Q: A glutamate sits amid the methionines and alanine of one helix in this site. The target is Altered inheritance of mitochondria protein 23, mitochondrial, from Rhizoctonia solani, possibly just one domain of it.

Target: MPPLRVPCRRIENNAIPYTYVRLVNSETNRLEPPTRLKDLVASIDLDANFVQLVSTDPPDGGKPLVKIINKHDAAQKERDQKAKKKEQKKAASGRESKEIQLSWNVEPGDLKHKLGKAIKELEKKNLVTISFVPKKGSPLPTRPQMMAKMEMIWNEVKHVATERQDRTVGELSGLMYLQGLGRKEDAK

Starting minibinder, 66 residues: SDELYRRMRRMASKFYDFMDKNGGKFDEEFYKFLREMLKDASPEEKEFIKNMVEEYRREMKRERNQ

Modelled complex:
Amino acid sequence: MPPLRVPCRRIENNAIPYTYVRLVNSETNRLEPPTRLKDLVASIDLDANFVQLVSTDPPDGGKPLVKIINKHDAAQKERDQKAKKKEQKKAASGRESKEIQLSWNVEPGDLKHKLGKAIKELEKKNLVTISFVPKKGSPLPTRPQMMAKMEMIWNEVKHVATERQDRTVGELSGLMYLQGLGRKEDAK
Amino acid sequence: SDELYRRMRRMASKFYDFMDKNGGKFDEEFYKFLREMLKDASPEEKEFIKNMVEEYRREMKRERNQ
């Protein structure tokens, strides 16, 4: 599985190599008419903002797309993301990891048993990865069926877990990445 | 795409929250809710919602039959 292409980073303002661009309106998510990059950059307060290249190949085949980014908001967002990532990494440190495999059409008894094991591990604040695989002789699920099954499973475990990363949904398999919250204190 | 994934996650959250408040009932309020959820849904999102309802209905039937 090849990685996605590297995004347009560190290409800002007049370093953008296009004479004409279209501004993405941040309020409506619609494209403004084409404008000269030079005029756009001159029209903003560069002490507080910058123009960022977003796409060189827009879906309509038109001019490259840019956005106006507020430096303060961008810096704050980056700090918030770093703090969140650091906290997630710290919370995962020193935990045991358990893998639990289900078929997409798992029988209810087997499902109950395996979810019980997952819940026990999550109550210990451990990590659980649930893998979903096809079963020989069974019809292959569609992507919407896979996602619906994963949501049902998530609803069963969300009281003792968070998802430490987005799910992986491939053509034949799926992965859910759970981090245990521990046993909730009973206040009733 | 990431946007489709996130939309489906929001739809699922709304569905399960509604069913929890509605006591798991497939009544007139459920069909009003379902109609609203389907209103602007793409074909793939509609299939996802259909399967989510089917998964929930199966679980409710199993619980009733013990």

How does the binder meet that glutamate?

A: That is the target's Glu151, and the binder's first and third helices lie against it and its neighbours. Every structure and binding outcome here is a computed prediction, not a measurement. Each trial mutates the best design so far, the incumbent, and is compared with it.

Q: What happens with Arg9Ile and Asn51Val together?

A: The binder's Arg9, in helix 1, forms salt bridges with target Glu151 and Glu163 and lies against the like-charged Arg167. Binder Asn51, in helix 3, touches target Gln145. The variant ranks far lower, with no reliable placement on the target. Losing the salt bridges is a plausible cause, but this trial cannot separate the mutations.

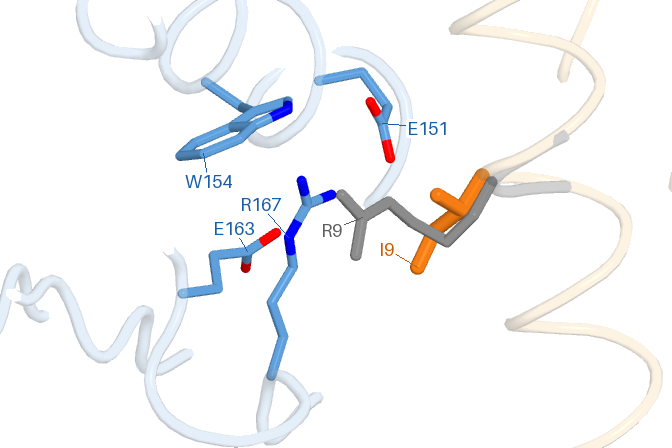
Arg9Ile laid onto the incumbent's pose, with the old side chain gray, the new one orange, and target Glu151, Trp154, Glu163 and Arg167 blue. Here and below, any dashes link polar atoms that lie close in one sampled model; the description keeps to bonds found in a majority of the models.

Q: And Met37Leu, in helix 2?

A: Met37 has no consistent contact with the target. Predicted binding is reduced, and the binder's position becomes uncertain. The contacts don't explain this; the methionine may support the binder's own fold.

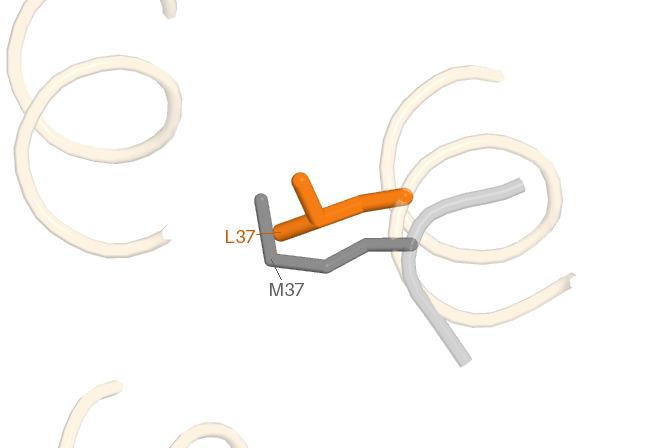
Met37Leu, with no target residue near enough to draw.

Q: What about Glu44Asp?

A: This helix 3 glutamate only grazes target Arg143 and Pro144. The design ranks far lower and has no dependable docking. Such light contact hardly accounts for that, though aspartate's weaker preference for helices might contribute.

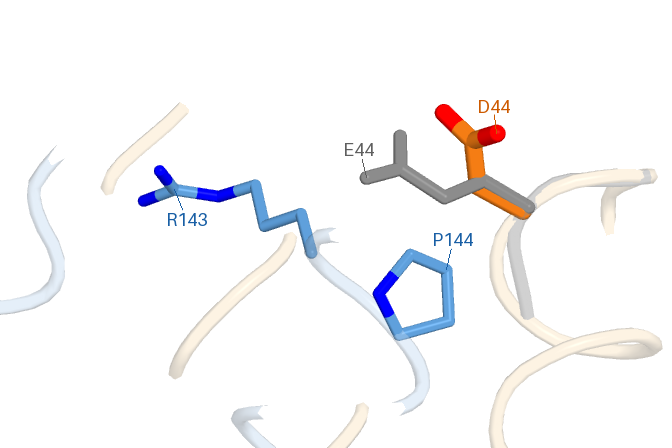
Glu44Asp on the incumbent's pose, beside target Arg143 and Pro144.

Q: Further along that helix, how does Glu55Val fare?

A: Glu55 rests against target Ala148 and Lys149, forming a salt bridge with the lysine. Predicted binding is greatly reduced, and no convincing complex emerges. Valine cannot pair with lysine, and its branched side chain suits helices poorly, so either could matter.

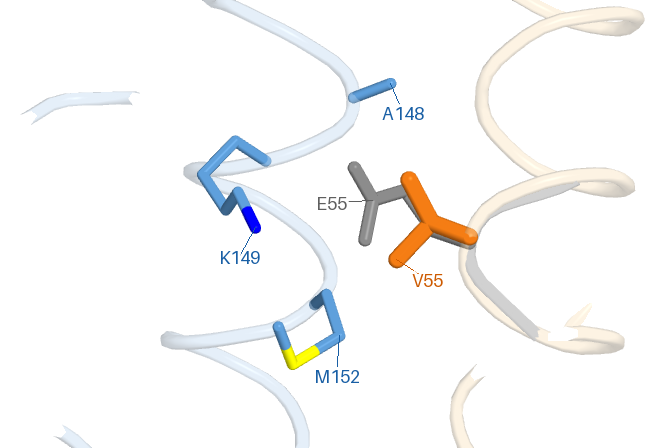
Glu55Val on the incumbent's pose, with target Ala148, Lys149 and Met152.

Q: What does Met8Gly do?

A: Met8, in helix 1, nestles against target Met147. The mutant ranks far lower and cannot be placed with confidence. Glycine removes the hydrophobic side chain and probably loosens the helix too.

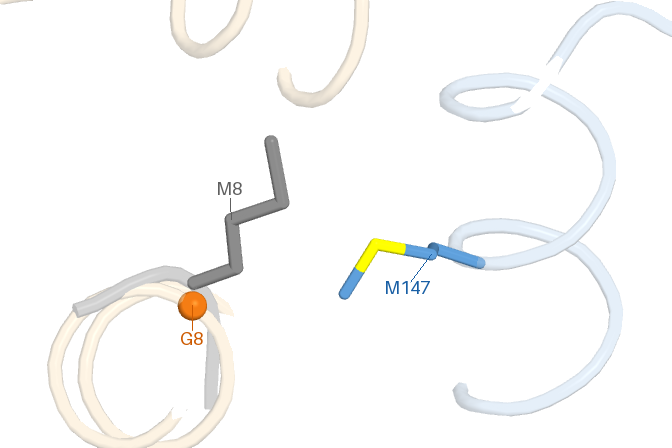
Met8Gly on the incumbent's pose, next to target Met147.

Q: And Arg62Ala?

A: Arg62, late in helix 3, leans on target Pro108. Predicted binding is improved, making this the new incumbent. Alanine keeps the proline contact, which suggests that a small, helix-friendly side chain is enough against that nonpolar ring.

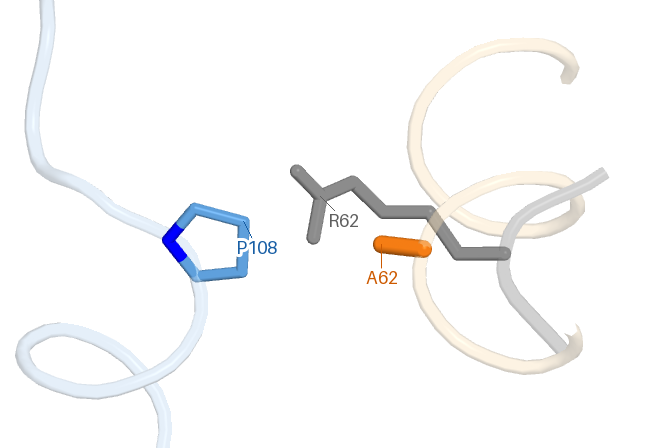
Arg62Ala beside target Pro108.

Q: A turn away, what about Glu59Leu?

A: Glu59 lies against target Met152. This design ranks far higher, and the mutation is carried forward with Arg62Ala. The leucine itself only brushes target Glu156. Elsewhere, binder Glu47 gains a hydrogen bond to target Thr142 and binder Met52 meets target Ala148, which binder Glu55 leaves. Removing a negative charge near the target's Met152 and Glu156 may let the helix settle better.

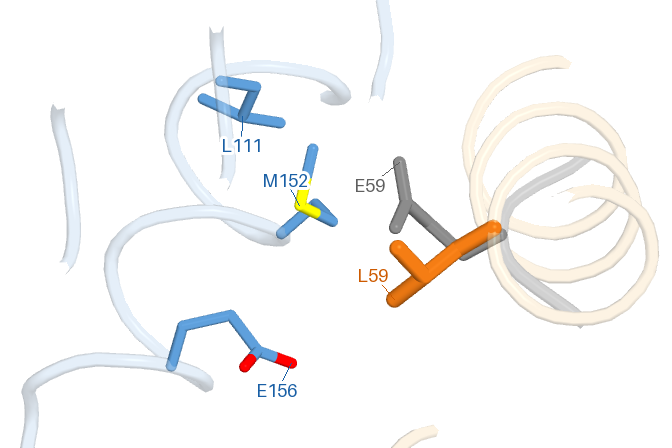
Glu59Leu with target Leu111, Met152 and Glu156.

Q: How does Asn51Leu compare?

A: Asn51 sits against target Gln145. With leucine, the design ranks lower. The new side chain reaches target Pro144 as well as Gln145, but binder Glu47 loses its hydrogen bond to target Thr142. The extra bulk may nudge this part of helix 3 out of place.

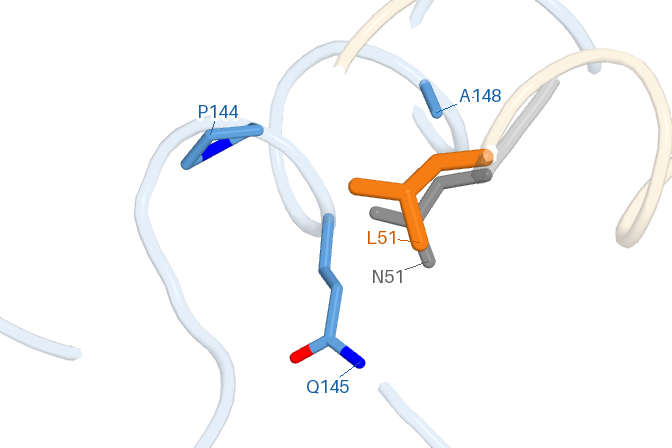
Asn51Leu with target Pro144, Gln145 and Ala148.

Q: What happens with Glu63Arg?

A: Glu63, in helix 3, makes no lasting target contact. Predicted binding is greatly reduced. The arginine does form a salt bridge with target Glu156, and binder Leu59 meets target Met152, but binder Tyr16 loses touch with target Glu151. The new pairing may tug the binder away from a better fit, though the contacts don't clearly explain so large a drop.

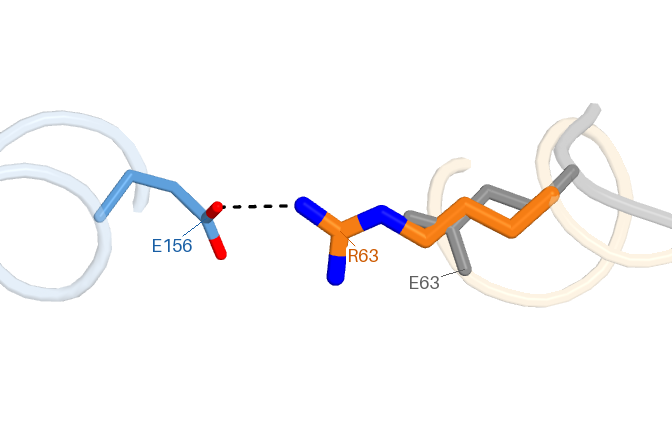
Glu63Arg near target Glu156, with the incumbent laid onto the new pose.

Q: Back in helix 1, what about Tyr5Trp?

A: Tyr5 starts out touching target Asp166 and hydrogen bonding to the backbone of target Arg167, but in the incumbent it rests on target Met147. The variant ranks lower. Tryptophan touches both Met147 and Arg167, while binder Arg9 stops packing against Arg167 and binder Tyr16 leaves target Glu151. The larger ring perhaps disturbs how the helix sits.

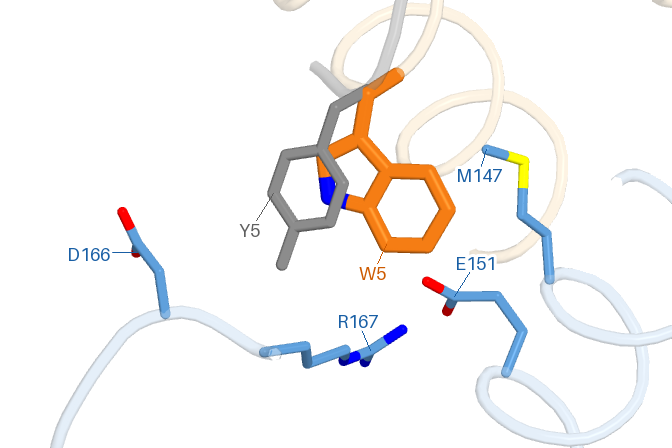
Tyr5Trp with target Met147, Glu151, Asp166 and Arg167.

Q: And Asn51Thr?

A: The asparagine's partner is still target Gln145. Predicted binding is essentially unchanged, so the incumbent stays. Threonine touches target Gln145 and Ala148, and binder Glu47 gains packing against target Thr142 and Gln145, while binder Glu55 loses its packing against target Lys149. A small polar residue seems better tolerated here than leucine.

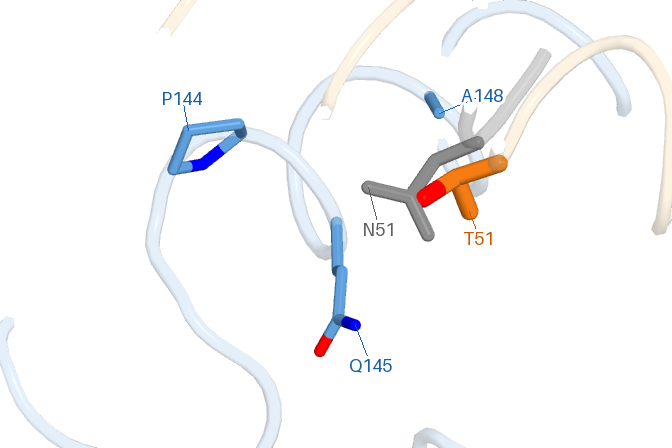
Asn51Thr with target Pro144, Gln145 and Ala148.

Q: What comes of pairing Tyr5Phe with Tyr16Thr?

A: Tyr5 contacts target Met147, and binder Tyr16, also in helix 1, spreads across target Glu151, Met152 and Asn155. The pair ranks far lower, leaving the binder's placement unresolved. Losing the broad ring at position 16 is the larger chemical change, but neither mutation is tested alone.

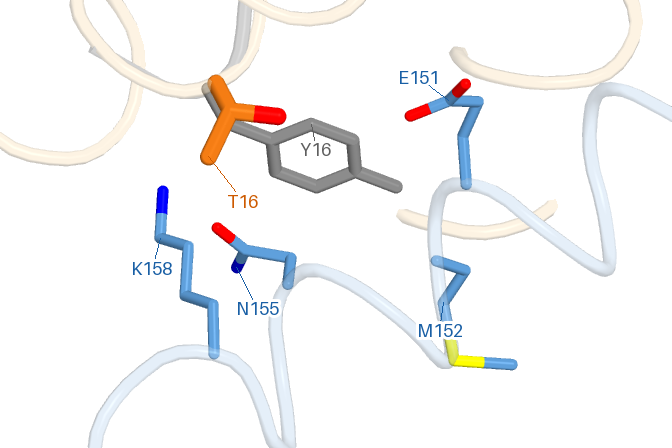
Tyr16Thr on the incumbent's pose, with target Glu151, Met152, Asn155 and Lys158.

Q: How about Arg9Asn?

A: Arg9 still bridges target Glu151 and Glu163, alongside Arg167. Predicted binding is sharply reduced, with no trustworthy bound arrangement. This trial isolates position 9, and it suggests that the acidic pair needs arginine's reach and positive charge, which asparagine and isoleucine both lack.

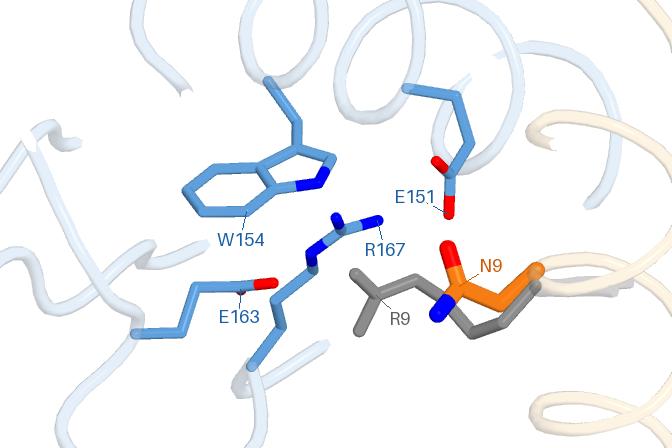
Arg9Asn on the incumbent's pose, with target Glu151, Trp154, Glu163 and Arg167.

Q: What does Asp2Asn do?

A: Asp2 lies in the binder's opening loop, without a stable target contact. The design ranks about level with the incumbent and is not kept. Asparagine finds no steady partner either. Elsewhere, binder Leu59 meets target Met152, and binder Glu63 comes near the like-charged target Glu156.

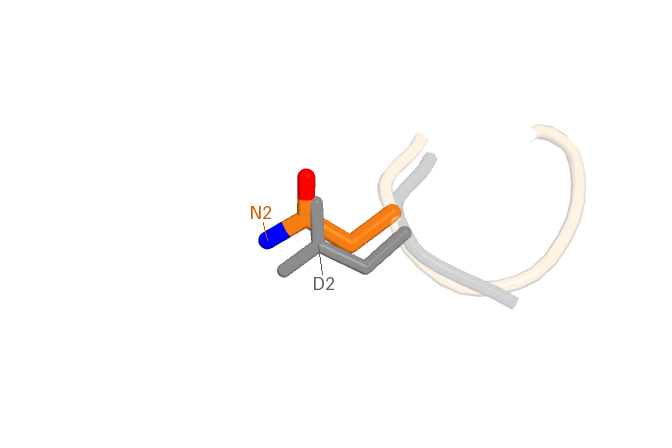
Asp2Asn, with no target residue close enough to show.

Q: And Tyr5Arg together with Arg9Met?

A: The tyrosine rests on target Met147, and the original arginine pairs with target Glu151 and Glu163. This variant ranks far lower and yields no credible docking. The mutations are not separated, but methionine is another neutral replacement at position 9, and an arginine at position 5 apparently cannot compensate.

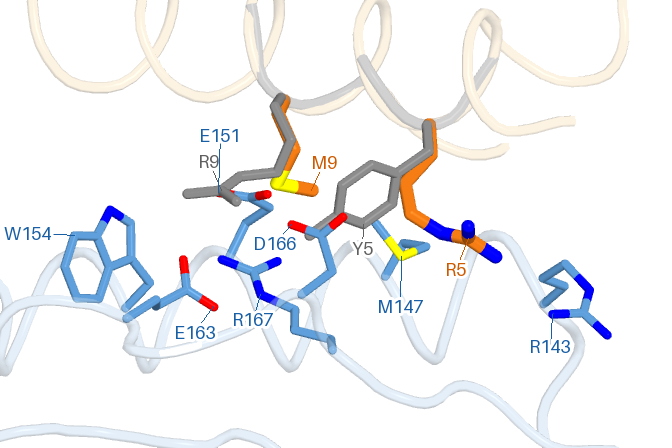
Arg9Met and Tyr5Arg on the incumbent's pose, with target residues including Met147, Glu151, Glu163 and Arg167.

Q: What about Asp2Asn combined with Glu55Asp?

A: Asp2 has no regular partner, while Glu55 now touches target Lys149 and Met152 and forms a salt bridge with the lysine. Predicted binding is improved, and both mutations are kept. Asp55 retains the packing and salt bridge with Lys149 but leaves Met152, which binder Leu59 now contacts. Binder Met52 comes off target Ala148. Since Asp2Asn alone makes little difference, Glu55Asp probably drives the gain, alone or in combination. Unlike valine, aspartate preserves the charge, and its shorter reach may make room for the leucine.

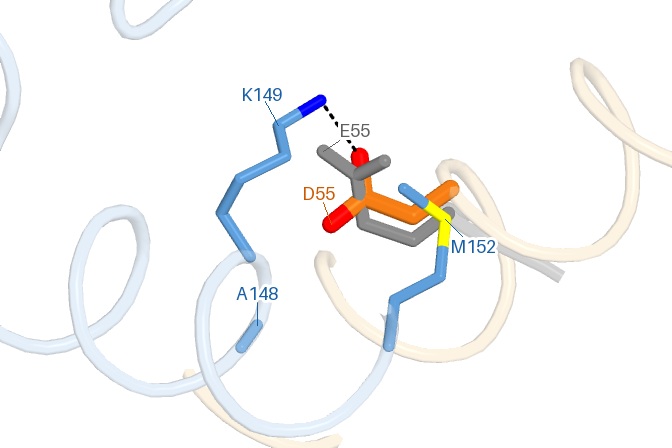
Glu55Asp with target Ala148, Lys149 and Met152.

Q: Which design is best overall?

A: The one carrying Asp2Asn, Glu55Asp, Glu59Leu and Arg62Ala. It ranks far higher than the start, and its interface is predicted with confidence.

Final design: SNELYRRMRRMASKFYDFMDKNGGKFDEEFYKFLREMLKDASPEEKEFIKNMVEDYRRLMKAERNQ

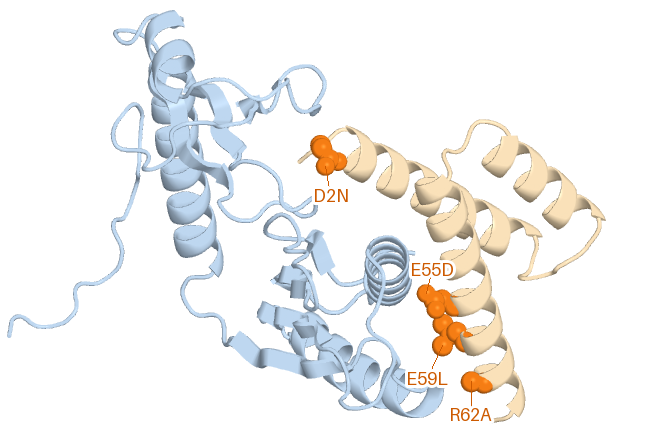
The final complex, with the target pale blue, the binder pale orange and side chains that differ from the start as orange spheres.

Q: So what does this target want from a binder?

A: On helix 1, the predictions favor arginine at position 9 for target Glu151 and Glu163, and methionine at 8 and tyrosine at 5 against target Met147. Binder Tyr16 covers target Glu151, Met152 and Asn155. Binder Ala12 and Phe48 also pack around that central glutamate, though no trial tests them.

On helix 3, they favor a small polar residue at 51, a short acid at 55 for target Lys149, leucine at 59 by target Met152, and alanine at 62 against target Pro108. Binder Glu47 hydrogen bonds to target Thr142 and binder Arg58 pairs with target Glu107, both also untested.

They disfavor neutral residues at 9, glycine at 8, valine at 55, extra bulk at 5 or 51, and arginine at 63 despite its new salt bridge. They also favor keeping binder Met37 and Glu44, where even conservative mutations reduce predicted binding.